Target, the ribonuclease P protein component from a Saprospiraceae bacterium: MADLNLGSNQRLKHQKLIARLFKEGHSLFSYPFKLLWLPVESRSGSPFLFSVSIPKKTFPLAVQRNRLKRQTREAFRLQQLDIPEYPGRSVALMYIYVGKEAISYTSIDRSIRYLTKLLKKSIRKSNPPDV

Starting nanobody, numbered sequentially along the chain: QVQLQESGGGLVQPGGSLRLSCAASGSISGILIKGWYRQTPGNQRELVATIEPYDRKIYADSLKGRFTISRENAENTVYLQMNSLKPEDTAIYYCKYLIERSVLDFEDYWGQGTQVTVSS

Co-folded model of the target and the binder:
Amino acid sequence: MADLNLGSNQRLKHQKLIARLFKEGHSLFSYPFKLLWLPVESRSGSPFLFSVSIPKKTFPLAVQRNRLKRQTREAFRLQQLDIPEYPGRSVALMYIYVGKEAISYTSIDRSIRYLTKLLKKSIRKSNPPDV
Amino acid sequence: QVQLQESGGGLVQPGGSLRLSCAASGSISGILIKGWYRQTPGNQRELVATIEPYDRKIYADSLKGRFTISRENAENTVYLQMNSLKPEDTAIYYCKYLIERSVLDFEDYWGQGTQVTVSS
């Protein structure tokens, strides 16, 4: 039985890694998200480090941001077994909400699923074959 | 400062076709979505179509099959081909770009609109 919980070792919290992600990260897009991703040094064996950013400028109330964060986290949690592995490294992920209004969970879920597909394709291109 | 200018509107008979274009002024980076909306008097603007990176296109269900969105990357231009036009398609058509101006700074930019009138 798969455990789909997102533990603290699977969350992107390190300021230096976040700064690298903005500086060096690859980007993918599916409204309402921009996804930044970057292979980073492996941490505690986790295949990924997850984060979501909801701009305060667009959503000044914390309750609004926290709802969107929870919905995004839930959609990602249900997709996490499909997140591709990067051999020897973890994949840092930041989902940045670009919409001006909150949208339905169904729309969030659709975007996260599409971004997971794009991420698989992008990682395959960035991880040349072993020879 | 980003300015969007629509063109290609006008008067057309039912069953006719029009092609709208929208161009952004100057050299622009950070465009995430290009789209078309329309508005009739007394109503809110409604989505017509959007185009995302890698040519992912989204249409309003009622307009699917009659309207086609496309783009020119080199000129920051978006097009709307409107076929089989009906009187109910009469509206002001607006283009909209969603642009990332700087890190985490996302803004919608709207054109001034172009009138499309479908009447016999």

All structures and outcomes here come from computed predictions, not from measurements of affinity.

## Candidate 1

With Val103Ile and Asp108Phe in CDR3, predicted binding was improved over the starting design. Binder residue 103 rested against target Phe22 before and after. Asp108 had only grazed target Lys100, whereas Phe108 packed against both Lys100 and Tyr31. An aromatic ring suits a tyrosine and the hydrocarbon stem of a lysine, although neither mutation was tested alone. This design became the parent, the base for subsequent mutations.

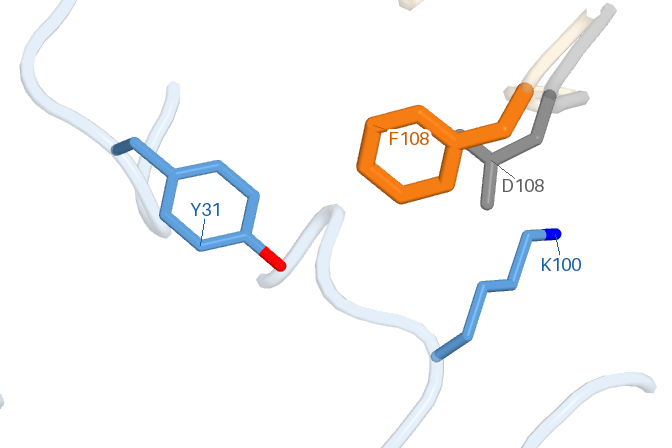
Asp108Phe, with the old side chain in gray, the new one in orange, and target Tyr31 and Lys100 in blue. In every panel, a dashed line is a polar contact in that particular model; some don't hold up in repeat predictions, and the text doesn't count them.

## Candidate 2

Glu100His, Ile103Trp and Glu107Trp, all in CDR3, were predicted to diminish binding sharply. In the parent, Glu100 and Glu107 formed salt bridges with target Lys34 and Lys100, respectively, and Ile103 touched target Phe22. The variant could not be placed reliably on the target. Losing both acids or adding two bulky rings could have been responsible.

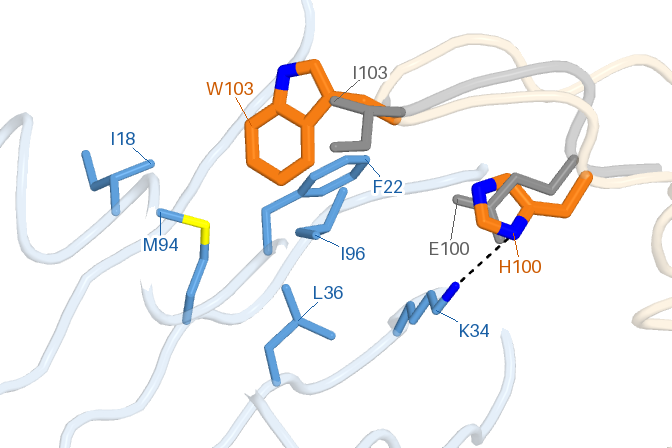
Ile103Trp and Glu100His, with target residues including Phe22, Lys34, Leu36 and Ile96.

## Candidate 3

Tyr54Phe and Lys57Ile in CDR2 left predicted binding essentially unchanged, and the parent was kept. Without its hydroxyl, the ring at binder position 54 moved from target Leu118 to Leu28, exchanging one hydrophobic partner for another. Binder position 57 had no stable contact as either lysine or isoleucine.

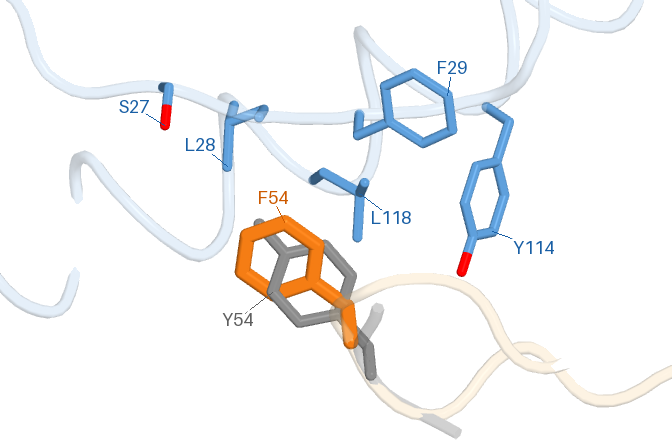
Tyr54Phe, with target Leu28, Phe29, Tyr114 and Leu118.

## Candidate 4

Arg56Trp in CDR2 and Glu107Trp in CDR3 gave a design far inferior to the parent by the score. Binder Arg56 had hydrogen-bonded to target Ser30 and lain against Tyr114, while binder Glu107 had paired with target Lys100. Tryptophan is a poor substitute for either polar group, but no dependable binding arrangement emerged to show which mutation mattered.

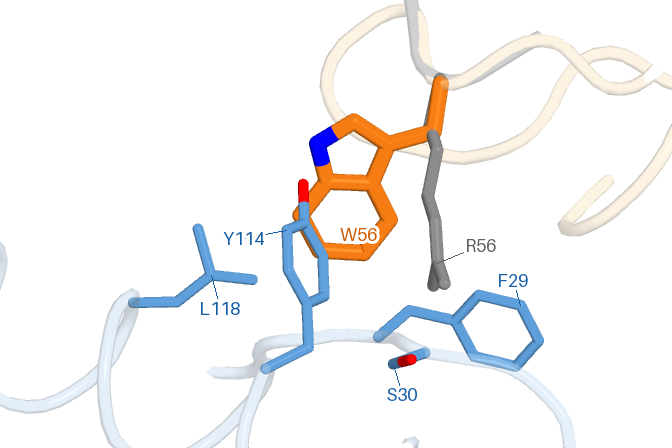
Arg56Trp overlaid on the parent's pose, with target Phe29, Ser30, Tyr114 and Leu118.

## Candidate 5

When Arg56Thr in CDR2 was combined with Leu98Ala and Asp105Glu in CDR3, predicted binding was greatly reduced. The modelled complex was too uncertain to interpret. Threonine probably lacked arginine's reach toward target Ser30 and Tyr114, and alanine removed most of the side chain that had met target Tyr31 and Val98. Binder Glu105 kept the charge with which Asp105 had engaged target Lys57.

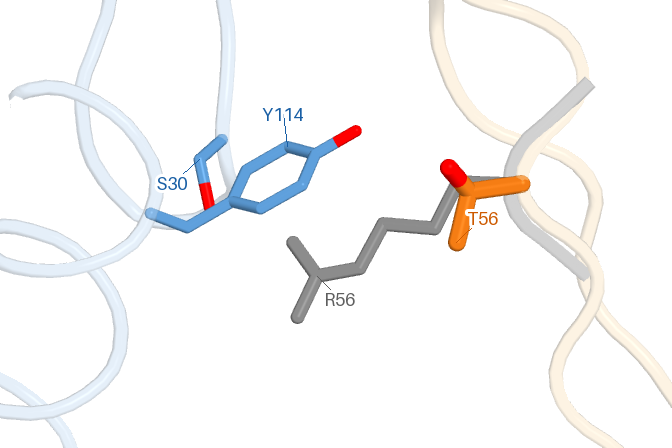
Arg56Thr overlaid on the parent's pose, with target Ser30 and Tyr114.

## Candidate 6

After Ile28Val in CDR1 and Tyr54Phe in CDR2, predicted binding was about the same as the parent's. Binder position 28 made no lasting contact with either side chain, so trimming it presumably cost little. The ring at binder position 54 again traded target Leu118 for Leu28. Neither mutation was carried forward.

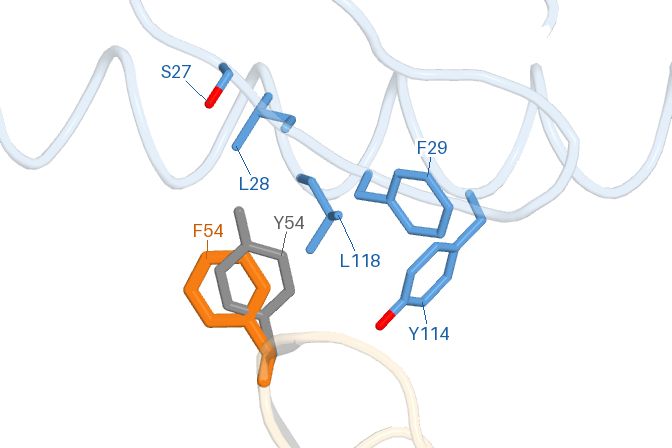
Tyr54Phe, shown with target Ser27, Leu28, Phe29, Tyr114 and Leu118.

## Candidate 7

Tyr54Phe alone left predicted binding effectively unchanged, and the parent stayed. The ring made the same switch from target Leu118 to Leu28, and binder Phe106 lost its contact with target Lys34. In this background, the tyrosine hydroxyl appeared to be dispensable.

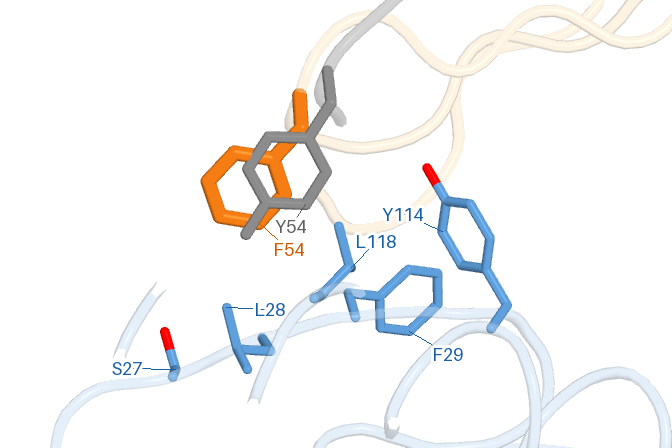
Tyr54Phe among target Leu28, Phe29, Tyr114 and Leu118.

## Candidate 8

The single CDR3 mutation Phe106Leu was predicted to diminish binding severely. Phe106 had packed against target Lys34, Ile96 and Val98, and its backbone had hydrogen-bonded to target Lys100. Leucine retained only the Val98 contact. Hydrophobic character alone was evidently insufficient: the broad, flat ring probably spanned this patch and helped hold the loop's backbone in place.

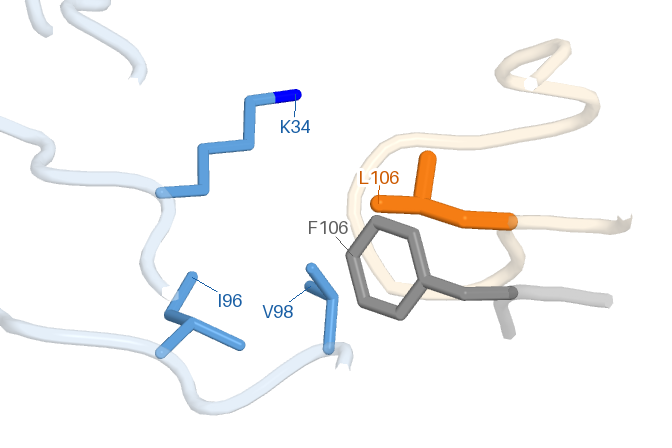
Phe106Leu, with target Lys34, Ile96 and Val98.

## Candidate 9

Ile33Met in CDR1, Tyr54Phe in CDR2 and the reversion Phe108Asp in CDR3 came out level with the parent by the score and were not adopted. Binder Met33 kept isoleucine's contacts with target Phe29 and Tyr31, and binder Phe54 stayed on target Leu118. Asp108 gave up target Tyr31 and only brushed Lys100.

The salt bridges from binder Asp105 and Glu107 also disappeared, while binder Leu98 and Glu100 gained packing against target Phe29 and Lys34, respectively. These changes may have offset each other, and the ring at 108 did not seem essential in this combination.

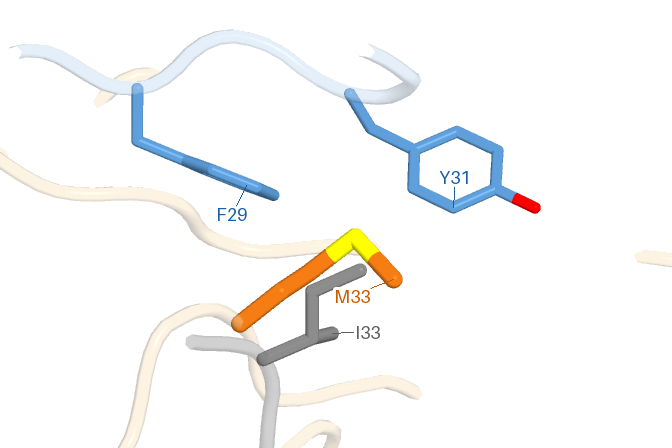
Ile33Met, with target Phe29 and Tyr31.

## Candidate 10

With Glu100Gln and Phe108Leu in CDR3, predicted binding was much reduced. No trustworthy pose was obtained. Glutamine preserves glutamate's shape but lacks the charge that had paired with target Lys34, and leucine replaced the ring on target Tyr31 and Lys100. Because candidate 9 had tolerated losing that ring, the missing charge was the likelier cause, though it was not isolated.

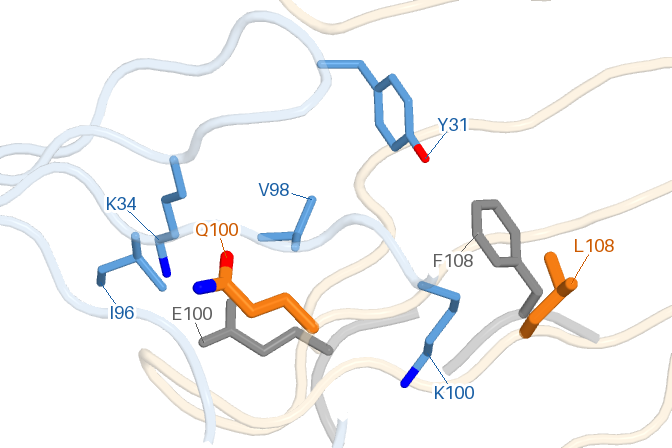
Glu100Gln and Phe108Leu overlaid on the parent's pose, with target Tyr31, Lys34, Ile96, Val98 and Lys100.

## Candidate 11

Ile33Met in CDR1, Tyr54Phe in CDR2 and Asp105Arg in CDR3 were together predicted to boost binding, and all three entered the new parent. The mutated residues' own contacts did not explain this. Met33 touched target Tyr31 but not Phe29, neither Phe54 nor Arg105 had a steady partner, and the salt bridge to target Lys57 was gone.

Elsewhere, binder Glu52, Leu98 and Glu100 gained packing against target Ser30, Phe29 and Lys34, respectively, and binder Arg101 no longer sat near the like charge of target Lys57. These adjustments may have outweighed the losses, which included binder Leu98's contact with target Val98 and binder Glu107's bridge to target Lys100. No one mutation could be credited.

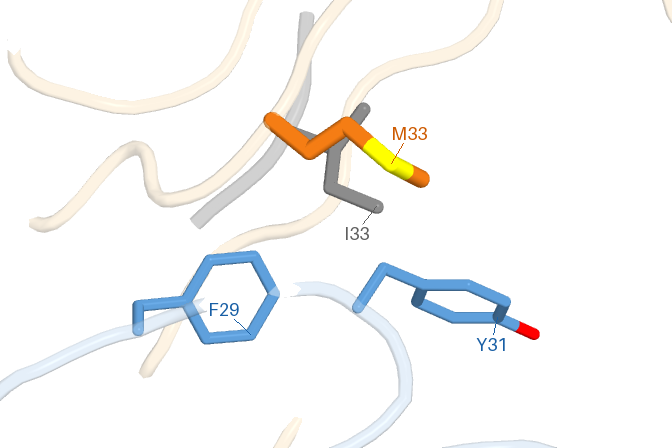
Ile33Met, shown beside target Phe29 and Tyr31.

## Candidate 12

Met33Arg in CDR1 was far inferior to the new parent by the score. Methionine had rested on target Tyr31, whereas arginine formed a salt bridge with target Asp130 in a different binding pose. A charge was probably unwelcome at the original aromatic patch, and the new ion pair did not compensate.

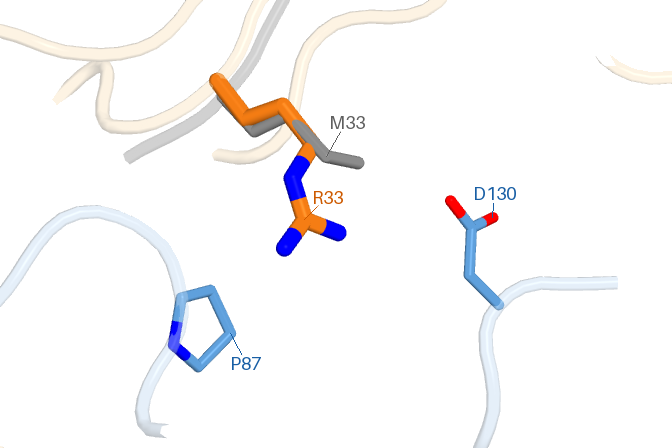
Met33Arg, with the parent overlaid on the new pose, and target Pro87 and Asp130.

## Candidate 13

With Pro53Lys alone in CDR2, predicted binding was improved, and this design became the parent. Pro53 had touched target Phe29, but lysine made no stable contact. Its neighbors gained instead: binder Glu52 hydrogen-bonded to target Ser30, and binder Phe54 packed against target Leu28 and Phe29. Removing proline's backbone constraint may have let the loop settle along this target strand.

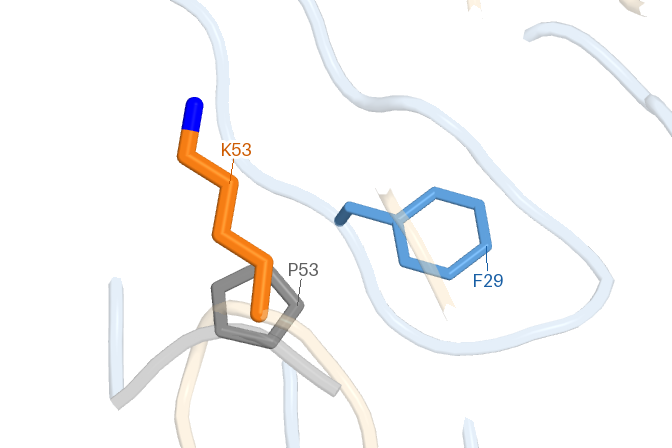
Pro53Lys, with target Phe29.

## Candidate 14

Leu32Met in CDR1 and Arg56Tyr in CDR2 were predicted to diminish binding. Binder residue 32 stayed against target Phe29. Tyr56 still packed against target Tyr114, but lacked arginine's contact with Arg110 and its hydrogen bonds to Ser30, Tyr114 and the Tyr31 backbone.

Binder Phe54 also lost target Leu28, Phe29 and its backbone bond to Tyr114. New contacts from binder Ile58 to target Arg110 and binder Leu98 to target Tyr31 apparently could not replace that CDR2 network.

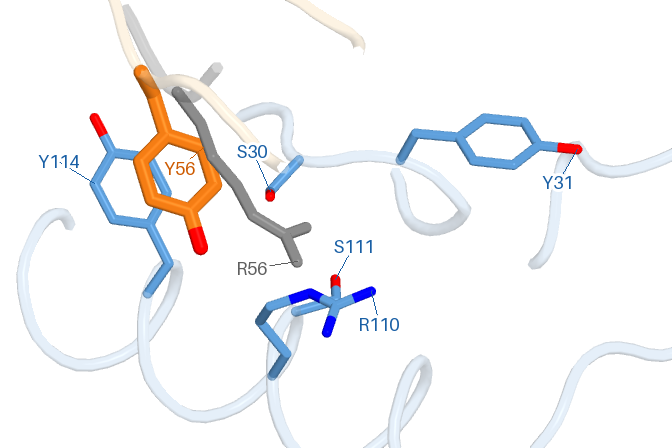
Arg56Tyr, with target Ser30, Tyr31, Arg110 and Tyr114.

## Candidate 15

Leu32Ile, Asp55Ser and Phe106Leu, one in each CDR, greatly reduced predicted binding. Binder residue 32 still met target Phe29, and residue 55 still only skimmed target Tyr114. Leu106 kept target Val98 but lost Lys34, which binder Ile103 picked up. Binder Arg56, Leu98 and Phe108 lost packing against target Arg110, Phe29 and Tyr31, respectively. Given candidate 8, Phe106Leu was the leading suspect.

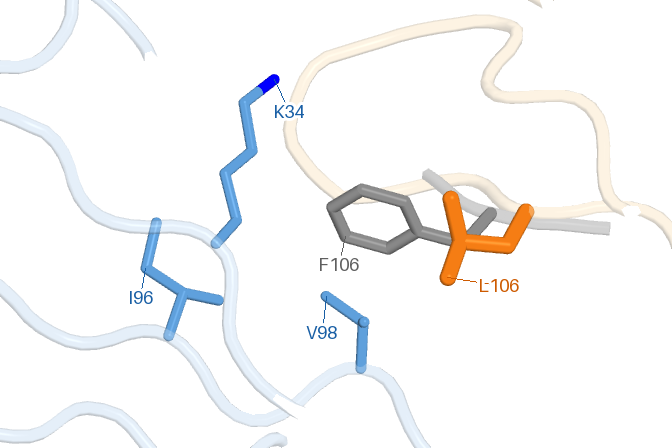
Phe106Leu, shown beside target Lys34, Ile96 and Val98.

## Candidate 16

The pairing of Leu32Asp in CDR1 and Asp55Ile in CDR2 was markedly inferior by the score. Asp32 remained against target Phe29, a likely poor setting for a carboxylate, and Ile55 had no steady partner. Binder Phe54 lost target Leu118 and its backbone bond to Tyr114, and binder Arg56 lost its bond to the target Tyr31 backbone. Either mutation could have done the damage, despite new contacts from binder Met33 and Phe108.

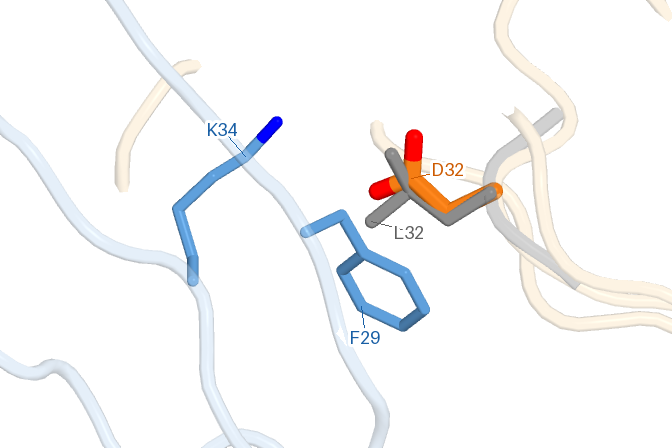
Leu32Asp, with target Phe29 and Lys34.

## Candidate 17

Phe54His in CDR2, with Leu98Phe and Glu100Arg in CDR3, was predicted to diminish binding drastically. The variant had no well-defined placement. Judging from the parent, arginine would have set a positive charge against target Lys34, in place of a salt bridge. Histidine also brought polarity to target Leu28, Phe29 and Leu118, and the larger binder Phe98 may have crowded target Phe29.

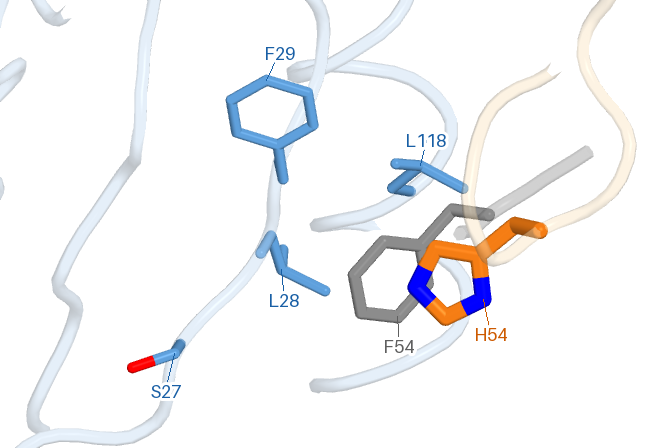
Phe54His overlaid on the parent's pose, with target Ser27, Leu28, Phe29 and Leu118.

## Candidate 18

With Phe54Met in CDR2 and the CDR3 reversions Ile103Val and Phe108Asp, predicted binding was reduced. Met54 retained only target Leu118, residue 103 shifted from target Leu36 to Phe22, and Asp108 kept target Lys100 but not Tyr31. Binder Glu52 and Arg56 lost hydrogen bonds, although Phe106 regained one and Met33 and Leu98 added packing. Removing two aromatic rings plausibly loosened the fit, but the three effects could not be separated.

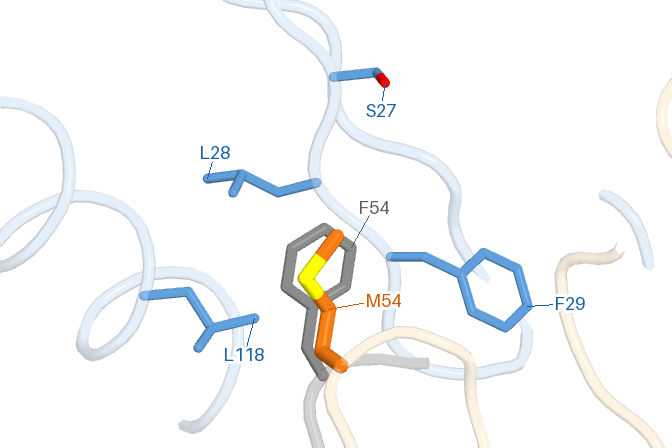
Phe54Met, with target Ser27, Leu28, Phe29 and Leu118.

## The resulting design

Candidate 13 was the best overall, far superior to the starting nanobody by the score and with a confidently predicted interface. It carried Ile33Met, Pro53Lys, Tyr54Phe, Val103Ile, Asp105Arg and Asp108Phe.

Final sequence: QVQLQESGGGLVQPGGSLRLSCAASGSISGILMKGWYRQTPGNQRELVATIEKFDRKIYADSLKGRFTISRENAENTVYLQMNSLKPEDTAIYYCKYLIERSILRFEFYWGQGTQVTVSS

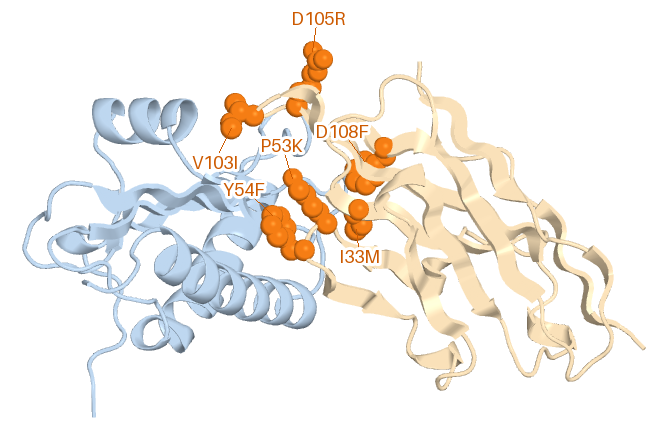
The whole final complex, with the target in pale blue, the binder in pale orange, and side chains that differ from the start as orange spheres.

## What the predictions favored

The predictions favored hydrophobic cover over target Phe29 and Tyr31, supplied by binder Leu32, Met33, Phe54, Leu98 and Phe108. In CDR3, aliphatic Ile103 met target Leu36, and Leu104 met target Phe22 and Ile96. The clearest single preference was for phenylalanine over leucine at binder position 106, against target Lys34 and Val98.

The favored polar residues were binder Glu100, paired with target Lys34, and binder Glu52 and Arg56, both hydrogen-bonded to target Ser30 and the Tyr31 backbone. Every candidate that replaced Arg56 or Glu100 fared worse, though always with other mutations present. Lysine was preferred to proline at binder position 53, probably for the fit it allowed its neighbors, while the acid at 105 could be given up.

The predictions argued against arginine at binder position 33 and leucine at 106. Less directly, they disfavored an acid at 32, tryptophan at 107, replacing Arg56, and neutralizing or reversing the charge at 100.